# A nanobody against a NusG-like domain

The target was a Bacteroidaceae protein containing a NusG-like N-terminal domain. Its binding site spread over strands and loops, mixing exposed hydrophobic side chains with charged ones.

Target sequence: MRKAMEICGQIHSVSPVGNVTDESEACPKHWFVALVQMNCEKTANKKLQLLNFETFLPIQIEMHQWSDRRKKVERVVIPMMIFVKLTTKELEKVRNLSFIYRFLTAPGEHKPAIIPDEQIEQFKFMLGNADSEITMEPLTIRKGDKVRVRRGSLRGLVGYASVDSDGNSKIMIVIDCLGCASVSISAKDLEHVK

Starting nanobody: EVQLVESGGRLVRTGGSLRLSCAASGFTFSTYPMGWFRQAPGKEREVVAAIADFLGLAWHADFVKGRFTISRDNAKNTVYLQMNSLKPEDTAVYYCAAYELSLTDDDNRYKYWGQGTQVTVSS

Modelled complex:
């Protein structure tokens, strides 16, 4: 009962003083991963936002060459997934929405995966500043040294160096329970962090 | 040339099992989410299951949940549909498709389609 993650289902008493504000969140919010029907991510995201939930749907804008034309496309980086910041009570409500398939569970467990706030912020930063395609890699991918981007649009990003199968340098950030978000970057733009 | 070729459809008895395969060629299979659809006579085509390119995350329609399982093998460029506890209402032509990732509903469509394989479930 006294575990911090378990207090969300309880009504915390407030001061009987008449000017007590209830703006404080009695229950902590966590980032969860909602799974939705493929091809319905944008619509599901809008529905969650209309219900006043804080969401994050990773989108990257790309120029695609289609047959006889060039088209700007908003690519969903991770199909079927929307990050939603919820209390445990709100999680149970959202789980019951008709357009929510389920929540991603932690590996080897039945409880919903929780993504640390700092990883969501790193991912948002990468998405907002990347000049090339962001791809997801499995958590099992070999990670190089811890690095910081020292110049360019991603300057300040901290992650792990990696090299793809073609020998191209990348920087990766970890997203717990999911994988690593990676983007190409010149090795010259990276500096080691100890 | 892009090809999606379904196979494995046949006549089976109620309660039986069947595994459909869809062999892909002509594109980078591992980067495409894949789906299975079905169309019964006189009905609209409906999505049965889908599987992402990342983590192999799978989604199944409620009417097949617990009975059908989508899977993929990127080394063989193949997507599967394991169909268990078959019912007469599962009788349909089954199609596989490769999903085109777009965030606009006007651009959300499956890019490549197979020709289909017939599944018939007798009582």
């Amino acid at each position: 009962m006294r575990k911090a993650m378990e207090i969300c289902g309880q009504i915390h008493s407030v001061s009987p003083v008449g000017n007590v504000t209830d703006e404080s969140e009695a229950c902590p919010k966590h980032w969860f991963v909602a799974l939705v029907q493929m091809n319905c991510e944008k619509t599901a995201n809008k529905k969650l936002q209309l219900l006043n939930f804080e969401t994050f749907l990773p989108i990257q804008i790309e120029m695609h060459q289609w047959s006889d034309r060039r088209k700007k496309v908003e690519r969903v980086v991770i199909p079927m997934m929307i990050f939603v910041k919820l209390t445990t009570k709100e999680l149970e409500k959202v789980r019951n929405l008709s357009f929510i398939y389920r929540f991603l569970t932690a590996p080897g467990e039945h409880k919903p995966a929780i993504i640390p706030d700092e990883q969501i912020e790193q991912f948002k930063f990468m998405l907002g500043n990347a000049d090339s395609e962001i791809t997801m890699e499995p958590l099992t991918i070999r990670k190089g040294d811890k690095v910081r981007v020292r110049r360019g649009s991603l300057r300040g990003l901290v992650g792990y160096a990696s090299v793809d199968s073609d020998g191209n340098s990348k920087i990766m950030i970890v997203i717990d329970c999911l994988g690593c978000a990676s983007v190409s970057i010149s090795a010259k733009d990276l500096e080691h962090v100890k | 040339e892009v090809q999606l070729v379904e196979s494995g459809g046949r006549l089976v008895r109620t309660g039986g099992s069947l595994r459909l395969s869809c062999a892909a060629s002509g594109f980078t299979f591992s980067t495409y989410p894949m789906g299975w659809f079905r169309q019964a006579p006189g009905k609209e085509r409906e999505v049965v299951a889908a599987i992402a390119d990342f983590l192999g995350l799978a989604w199944h329609a409620d009417f097949v949940k617990g009975r059908f399982t989508i899977s993929r093998d990127n080394a063989k460029n193949t997507v599967y549909l394991q169909m268990n506890s078959l019912k007469p209402e599962d009788t349909a032509v089954y199609y596989c498709a490769a999903y085109e990732l777009s965030l606009t509903d006007d651009d959300n469509r499956y890019k490549y389609w197979g020709q289909g394989t017939q599944v018939t479930v007798s009582s």

All structures and outcomes here were computed, and none was measured. Numbering is sequential along each chain rather than by an antibody scheme. Every mutation was made in the binder, starting from the running best, against which the mutant was then compared.

## The CDR2 face and the CDR3 loop

The first mutant was F54→W + D107→Q. Binder F54 had rested against target M136, E137 and L178, while D107 formed a salt bridge with target K71. The mutant scored below the start. It had no reliable pose, so the effects of a larger ring and a lost charge could not be distinguished.

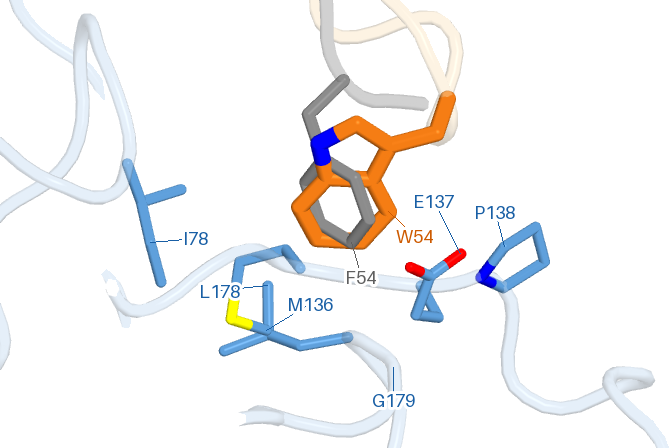
F54→W, with the old side chain gray, the new one orange and target residues, including M136, E137 and L178, blue. Each close-up shows one of several predicted models, with close polar atoms joined by dashes; the text follows the consensus of the predictions, so the two can differ.

T104→G removed a CDR3 side chain that had only grazed target K42. Predicted affinity was higher, and this became the running best. The glycine lay loosely against target K42, E74 and V76; its small size and flexibility may have let the loop settle along the target strand.

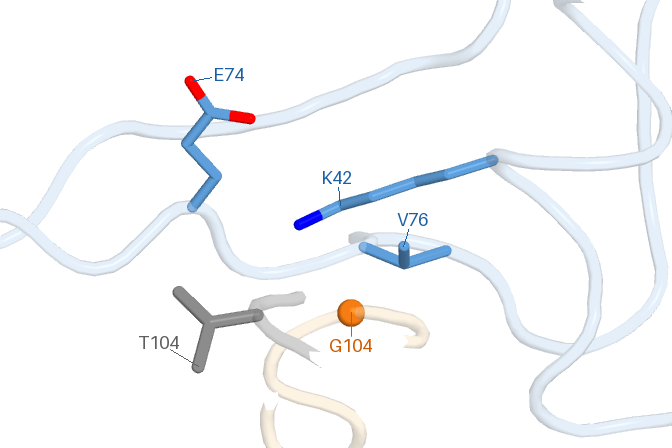
T104→G near target K42, E74 and V76, with the old binder overlaid on the new pose.

W59→H + G104→H replaced that glycine and a tryptophan lying against target Q37, M80 and Y101. The pair was predicted to be severely damaging. No dependable pose emerged, and either lost aromatic surface or renewed bulk in CDR3 could have been responsible.

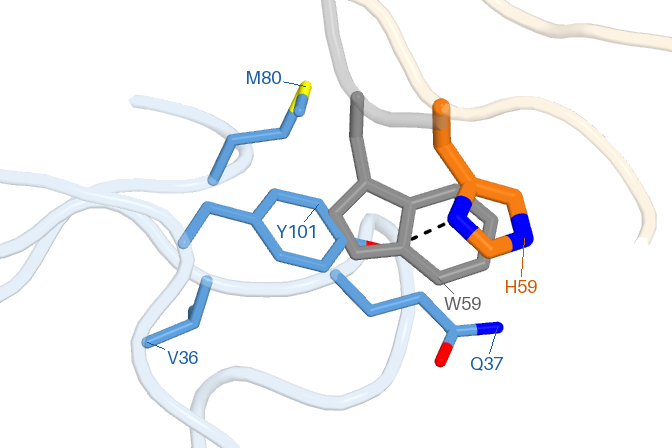
W59→H beside target Q37, M80 and Y101.

In I51→E + F54→Y, the isoleucine had made slight contact with target M38, and the phenylalanine had covered target M136 and L178. This was a far poorer predicted binder, and its placement was uncertain. A charge at a normally inward-facing position may have disturbed CDR2, although the added hydroxyl could also have contributed.

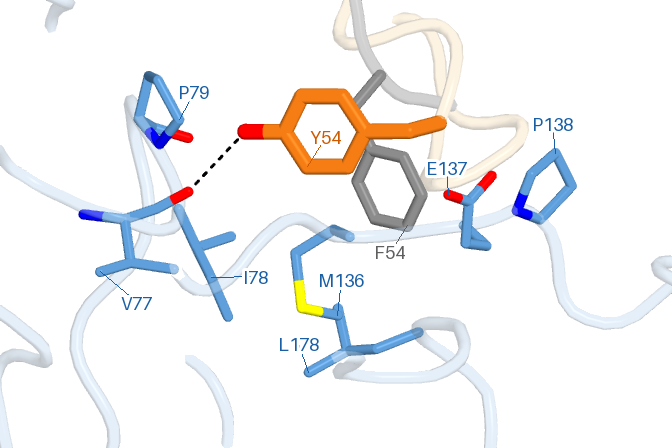
F54→Y among target I78, M136 and L178.

D106→S + Y110→F altered CDR3 residues that had brushed target K42 and N39, respectively. Predicted affinity was much lower. The complex could not be modelled with confidence, and such marginal original contacts did not explain the loss.

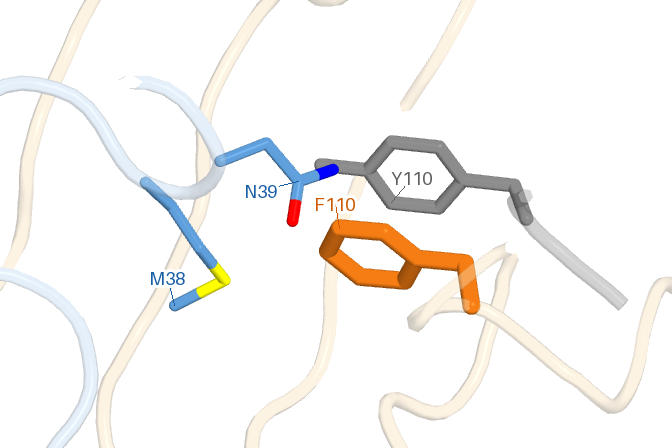
Y110→F beside target M38 and N39.

## The charged strands and the rim

T31→R + S102→R introduced arginines into CDR1 and CDR3. T31 had lacked a steady partner, whereas S102 shared a backbone hydrogen bond with target V76. The mutant scored above the running best and replaced it. Binder R31 formed a salt bridge with target E133; binder R102 formed one with target E62 and lay along target V73 and the like-charged R75. Elsewhere, binder R109 gained a hydrogen bond to the backbone of target N39, and binder L103 lost one to target K42. Pairing with acidic residues probably helped, but neither arginine was added alone.

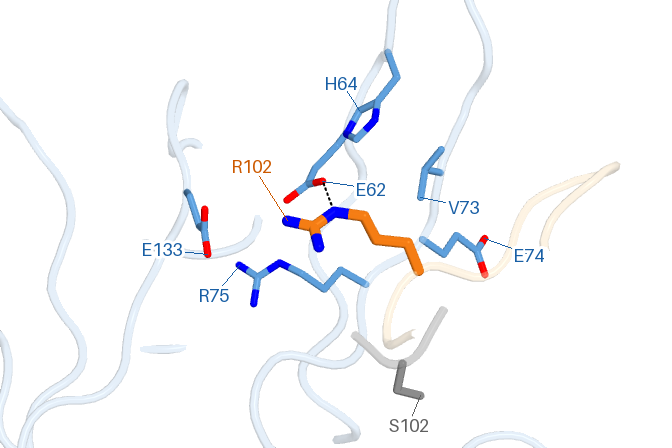
S102→R near target E62, V73, R75 and E133, with the old binder overlaid on the new pose.

Next came A58→T + E100→S. The alanine had skimmed target M80 and Y101, and the glutamate target N39. The combination was predicted to be advantageous and was carried forward. Both new residues stayed peripheral, while binder L103 gained contact with target V76 and binder W59 lost contact with target M80. An indirect adjustment of the loops seemed plausible.

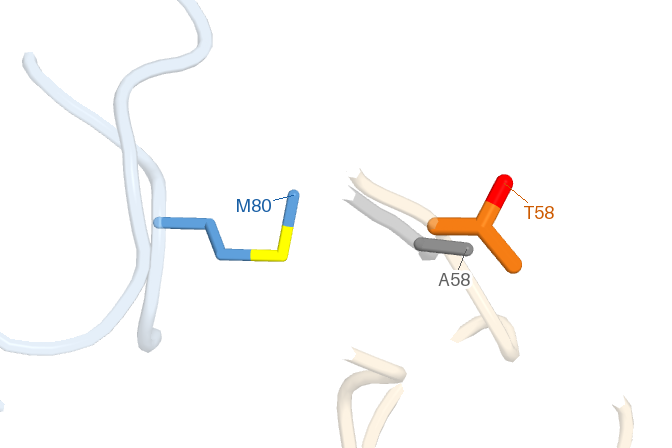
A58→T beside target M80.

## The central hydrophobic patch and its neighbours

L57→I + L103→K exchanged two leucines. L57 had nestled against target L35, M80, M81 and L104; L103 had leaned on target K42, E74 and V76, pairing its backbone with that of E74. Predicted affinity was lower. The isoleucine no longer reached target L104, and the lysine merely grazed target H64. Binder R102 parted from target E62 and V73, although binder W59 regained target M80. Loosening of CDR3 was a likely contributor, alongside the altered CDR2 packing.

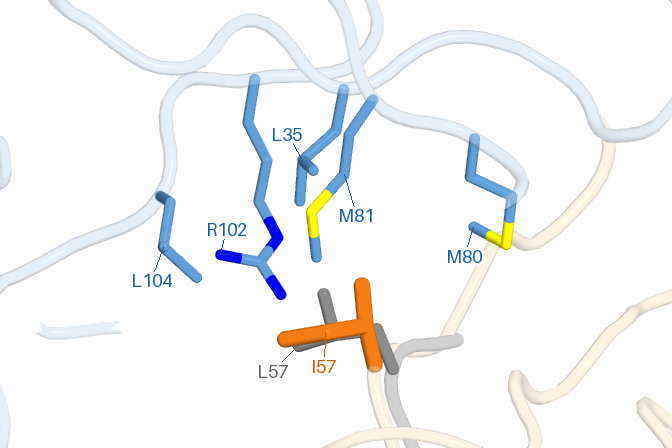
L57→I among target L35, M80, M81 and L104.

In D53→L + L101→I, the aspartate had lightly touched target P79, and the leucine target E74, R75 and V76. The result was a poorer predicted binder. Binder L53 found no steady partner, and I101 kept the same faint contacts. Binder D107 gained a salt bridge with target K71, but binder L103 lost its packing against target V76, suggesting a less favourable seating of CDR3.

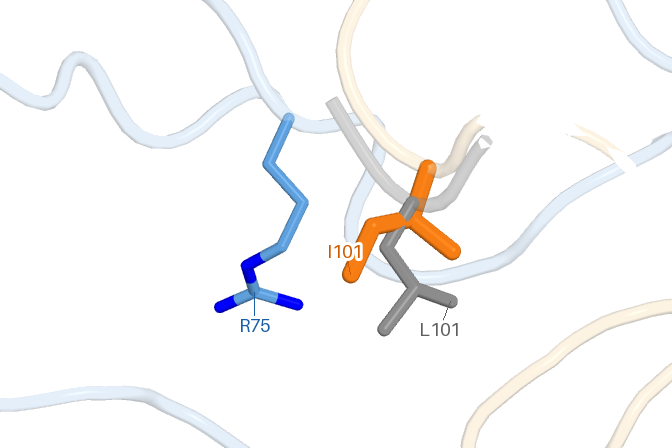
L101→I beside target R75.

P33→L changed a CDR1 proline seated on target M38 and P79. It scored far below the running best. No trustworthy pose was obtained; presumably the compact, rigid ring fitted where a longer side chain could not.

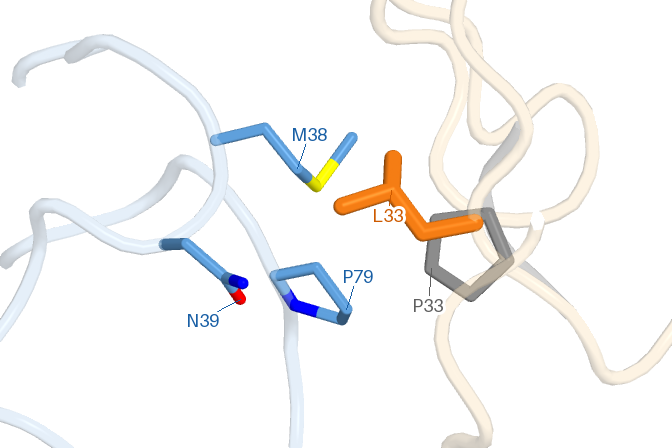
P33→L near target M38, N39 and P79, with the mutant overlaid on the earlier design's pose.

L57→E put a carboxylate where leucine had met target L35, M80, M81 and L104. The mutation was predicted to be damaging. Of those partners the glutamate kept only L35, while forming a salt bridge with the target's R102. The ion pair apparently did not repay the lost hydrophobic contact and the cost of stripping water from a charge.

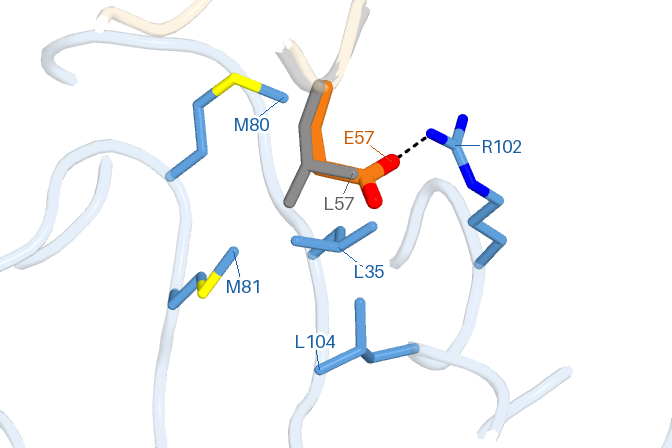
L57→E among target L35, M80, M81, R102 and L104.

A52→F + L101→Y placed aromatic rings at positions that had lightly contacted target M38 and M80, and target E74 to V76, respectively. Predicted affinity was far lower, with no reliable pose. Crowding was plausible, but could not be assigned to either ring.

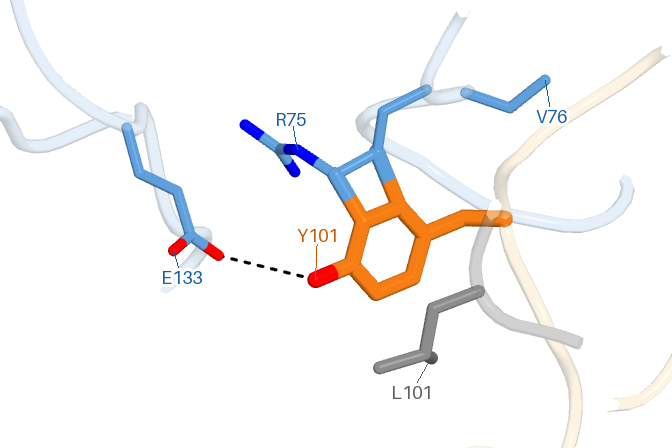
L101→Y near target R75, V76 and E133.

## The flanks near target L178 and N39

In L55→F + Y110→A, the leucine had rested on target L178 and the tyrosine had just reached target N39. The mutant scored about level with the running best and was not retained. Binder F55 spread over target I78, L178 and G179, while A110 had no steady contact. Neighbouring binder F54 lost target E137 and L178, so the new ring may simply have traded one contact surface for another.

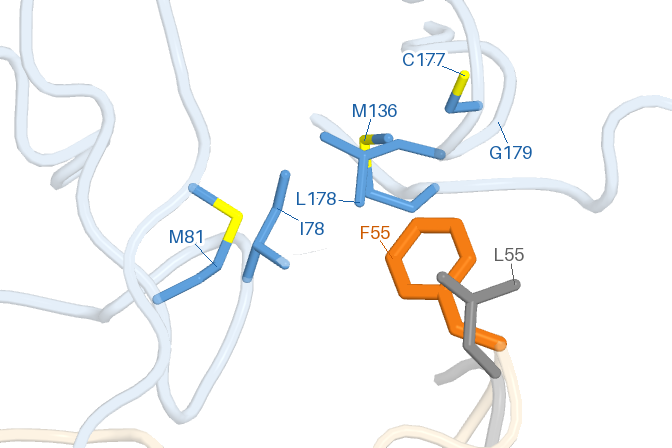
L55→F among target I78, L178 and G179.

Y110→T changed only the tyrosine bordering target N39. This was a better predicted binder and became the running best. Threonine touched N39 just as lightly, but binder R102 gained a salt bridge with target E133. The benefit was probably indirect, through the conformation of CDR3.

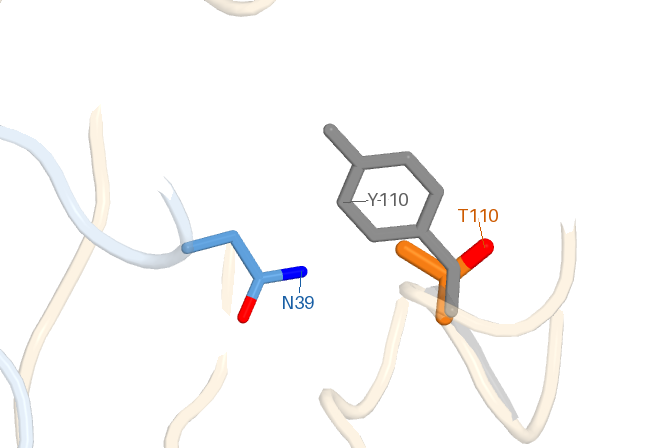
Y110→T beside target N39.

## The surface around target M38

A50→R replaced a methyl group lying against target M38. Predicted affinity was much lower, and the binder could not be placed reliably. A long, charged side chain probably found neither room nor a compensating charge there.

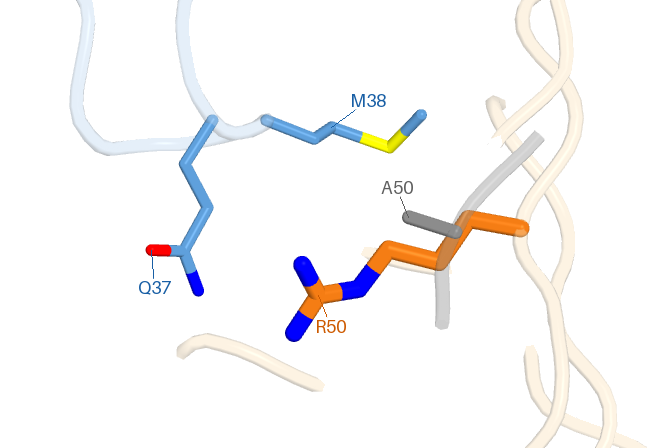
A50→R beside target Q37 and M38.

A52→I enlarged a residue in glancing contact with target M38, P79 and M80. The change was predicted to be severely damaging. Isoleucine did press against target P79 and M80, and binder F54 reached target I78, but binder R102 drew away from target R75 and lost its bridge to target E133. Extra bulk may have shifted the whole binder, an interpretation also consistent with the earlier phenylalanine mutant.

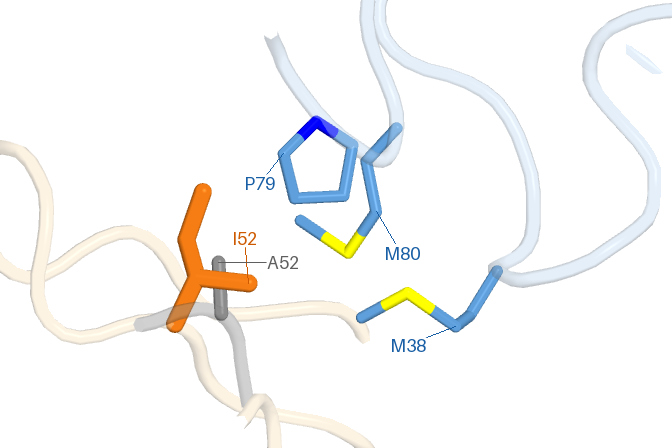
A52→I among target M38, P79 and M80.

## CDR3 along the strand edge

Before L101→P + R102→D, the leucine had lain on target R75 and P79 and shared a backbone hydrogen bond with target V76. The arginine had bridged target E62 and E133 while lying across target V73 and R75. The mutant scored below the running best. Proline only brushed R75, and aspartate hydrogen-bonded to target H64 but sat near the like-charged E62. At target N39, binder N108 gained packing as binder R109 lost its hold. Proline's lack of an amide hydrogen and the reversed charge could each have mattered.

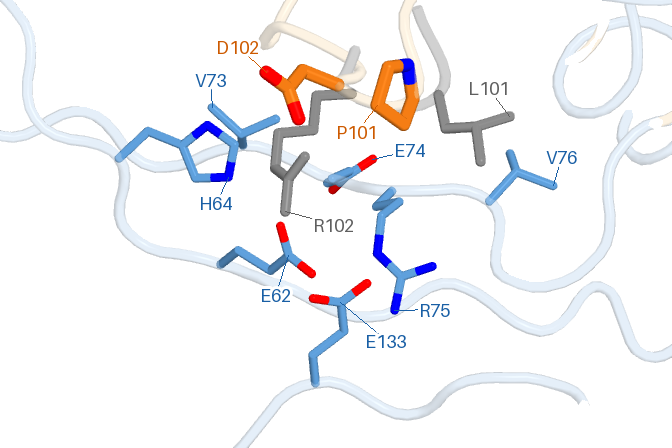
L101→P + R102→D near target E62, H64, R75, V76 and E133.

R102→Y exchanged the same arginine, with its bridges to target E62 and E133, for a neutral ring. It was predicted to be tolerated, scoring about the same, and the running best stood. Tyrosine lay against target E62, V73 and R75. Covering this surface without repelling R75 may have offset the lost salt bridges.

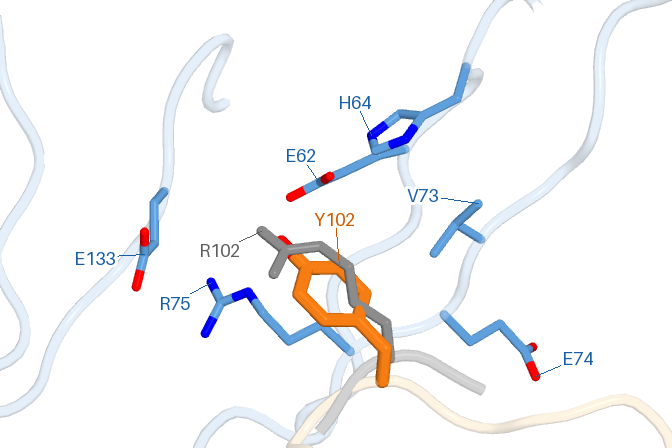
R102→Y near target E62, V73, R75 and E133.

## The assembled interface

The best design overall carried T31→R + A58→T + E100→S + S102→R + T104→G + Y110→T. It scored far above the start, and its interface was predicted with confidence.

Final nanobody: EVQLVESGGRLVRTGGSLRLSCAASGFTFSRYPMGWFRQAPGKEREVVAAIADFLGLTWHADFVKGRFTISRDNAKNTVYLQMNSLKPEDTAVYYCAAYSLRLGDDDNRTKYWGQGTQVTVSS

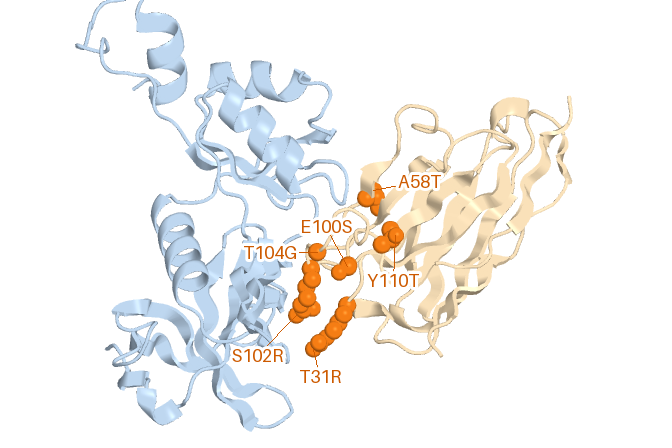
The final complex, with the target pale blue, the binder pale orange and side chains that differ from the start as orange spheres.

The predictions favoured compact binder residues around target M38 and P79, namely P33, A50 and A52, surrounded by larger hydrophobic ones. Binder F54 and L55 covered the target's M136 and L178 patch, and L57 met target L35 and M81. Binder W59 and H60 engaged target Y101, while Y99 and R109 engaged target N39.

Along the target strand, the preferred CDR3 had leucines at binder positions 101 and 103, their backbones paired with target V76 and E74. Between them it favoured a large side chain, either arginine or tyrosine, with glycine following at 104 and threonine rather than tyrosine at 110.

The predictions disfavoured added bulk at binder positions 33, 50 and 52 and an acid at 57, even when new contacts formed. Less certainly, because those mutations came in pairs, they also argued against replacing binder F54 or W59 or disturbing the backbone pairing of CDR3.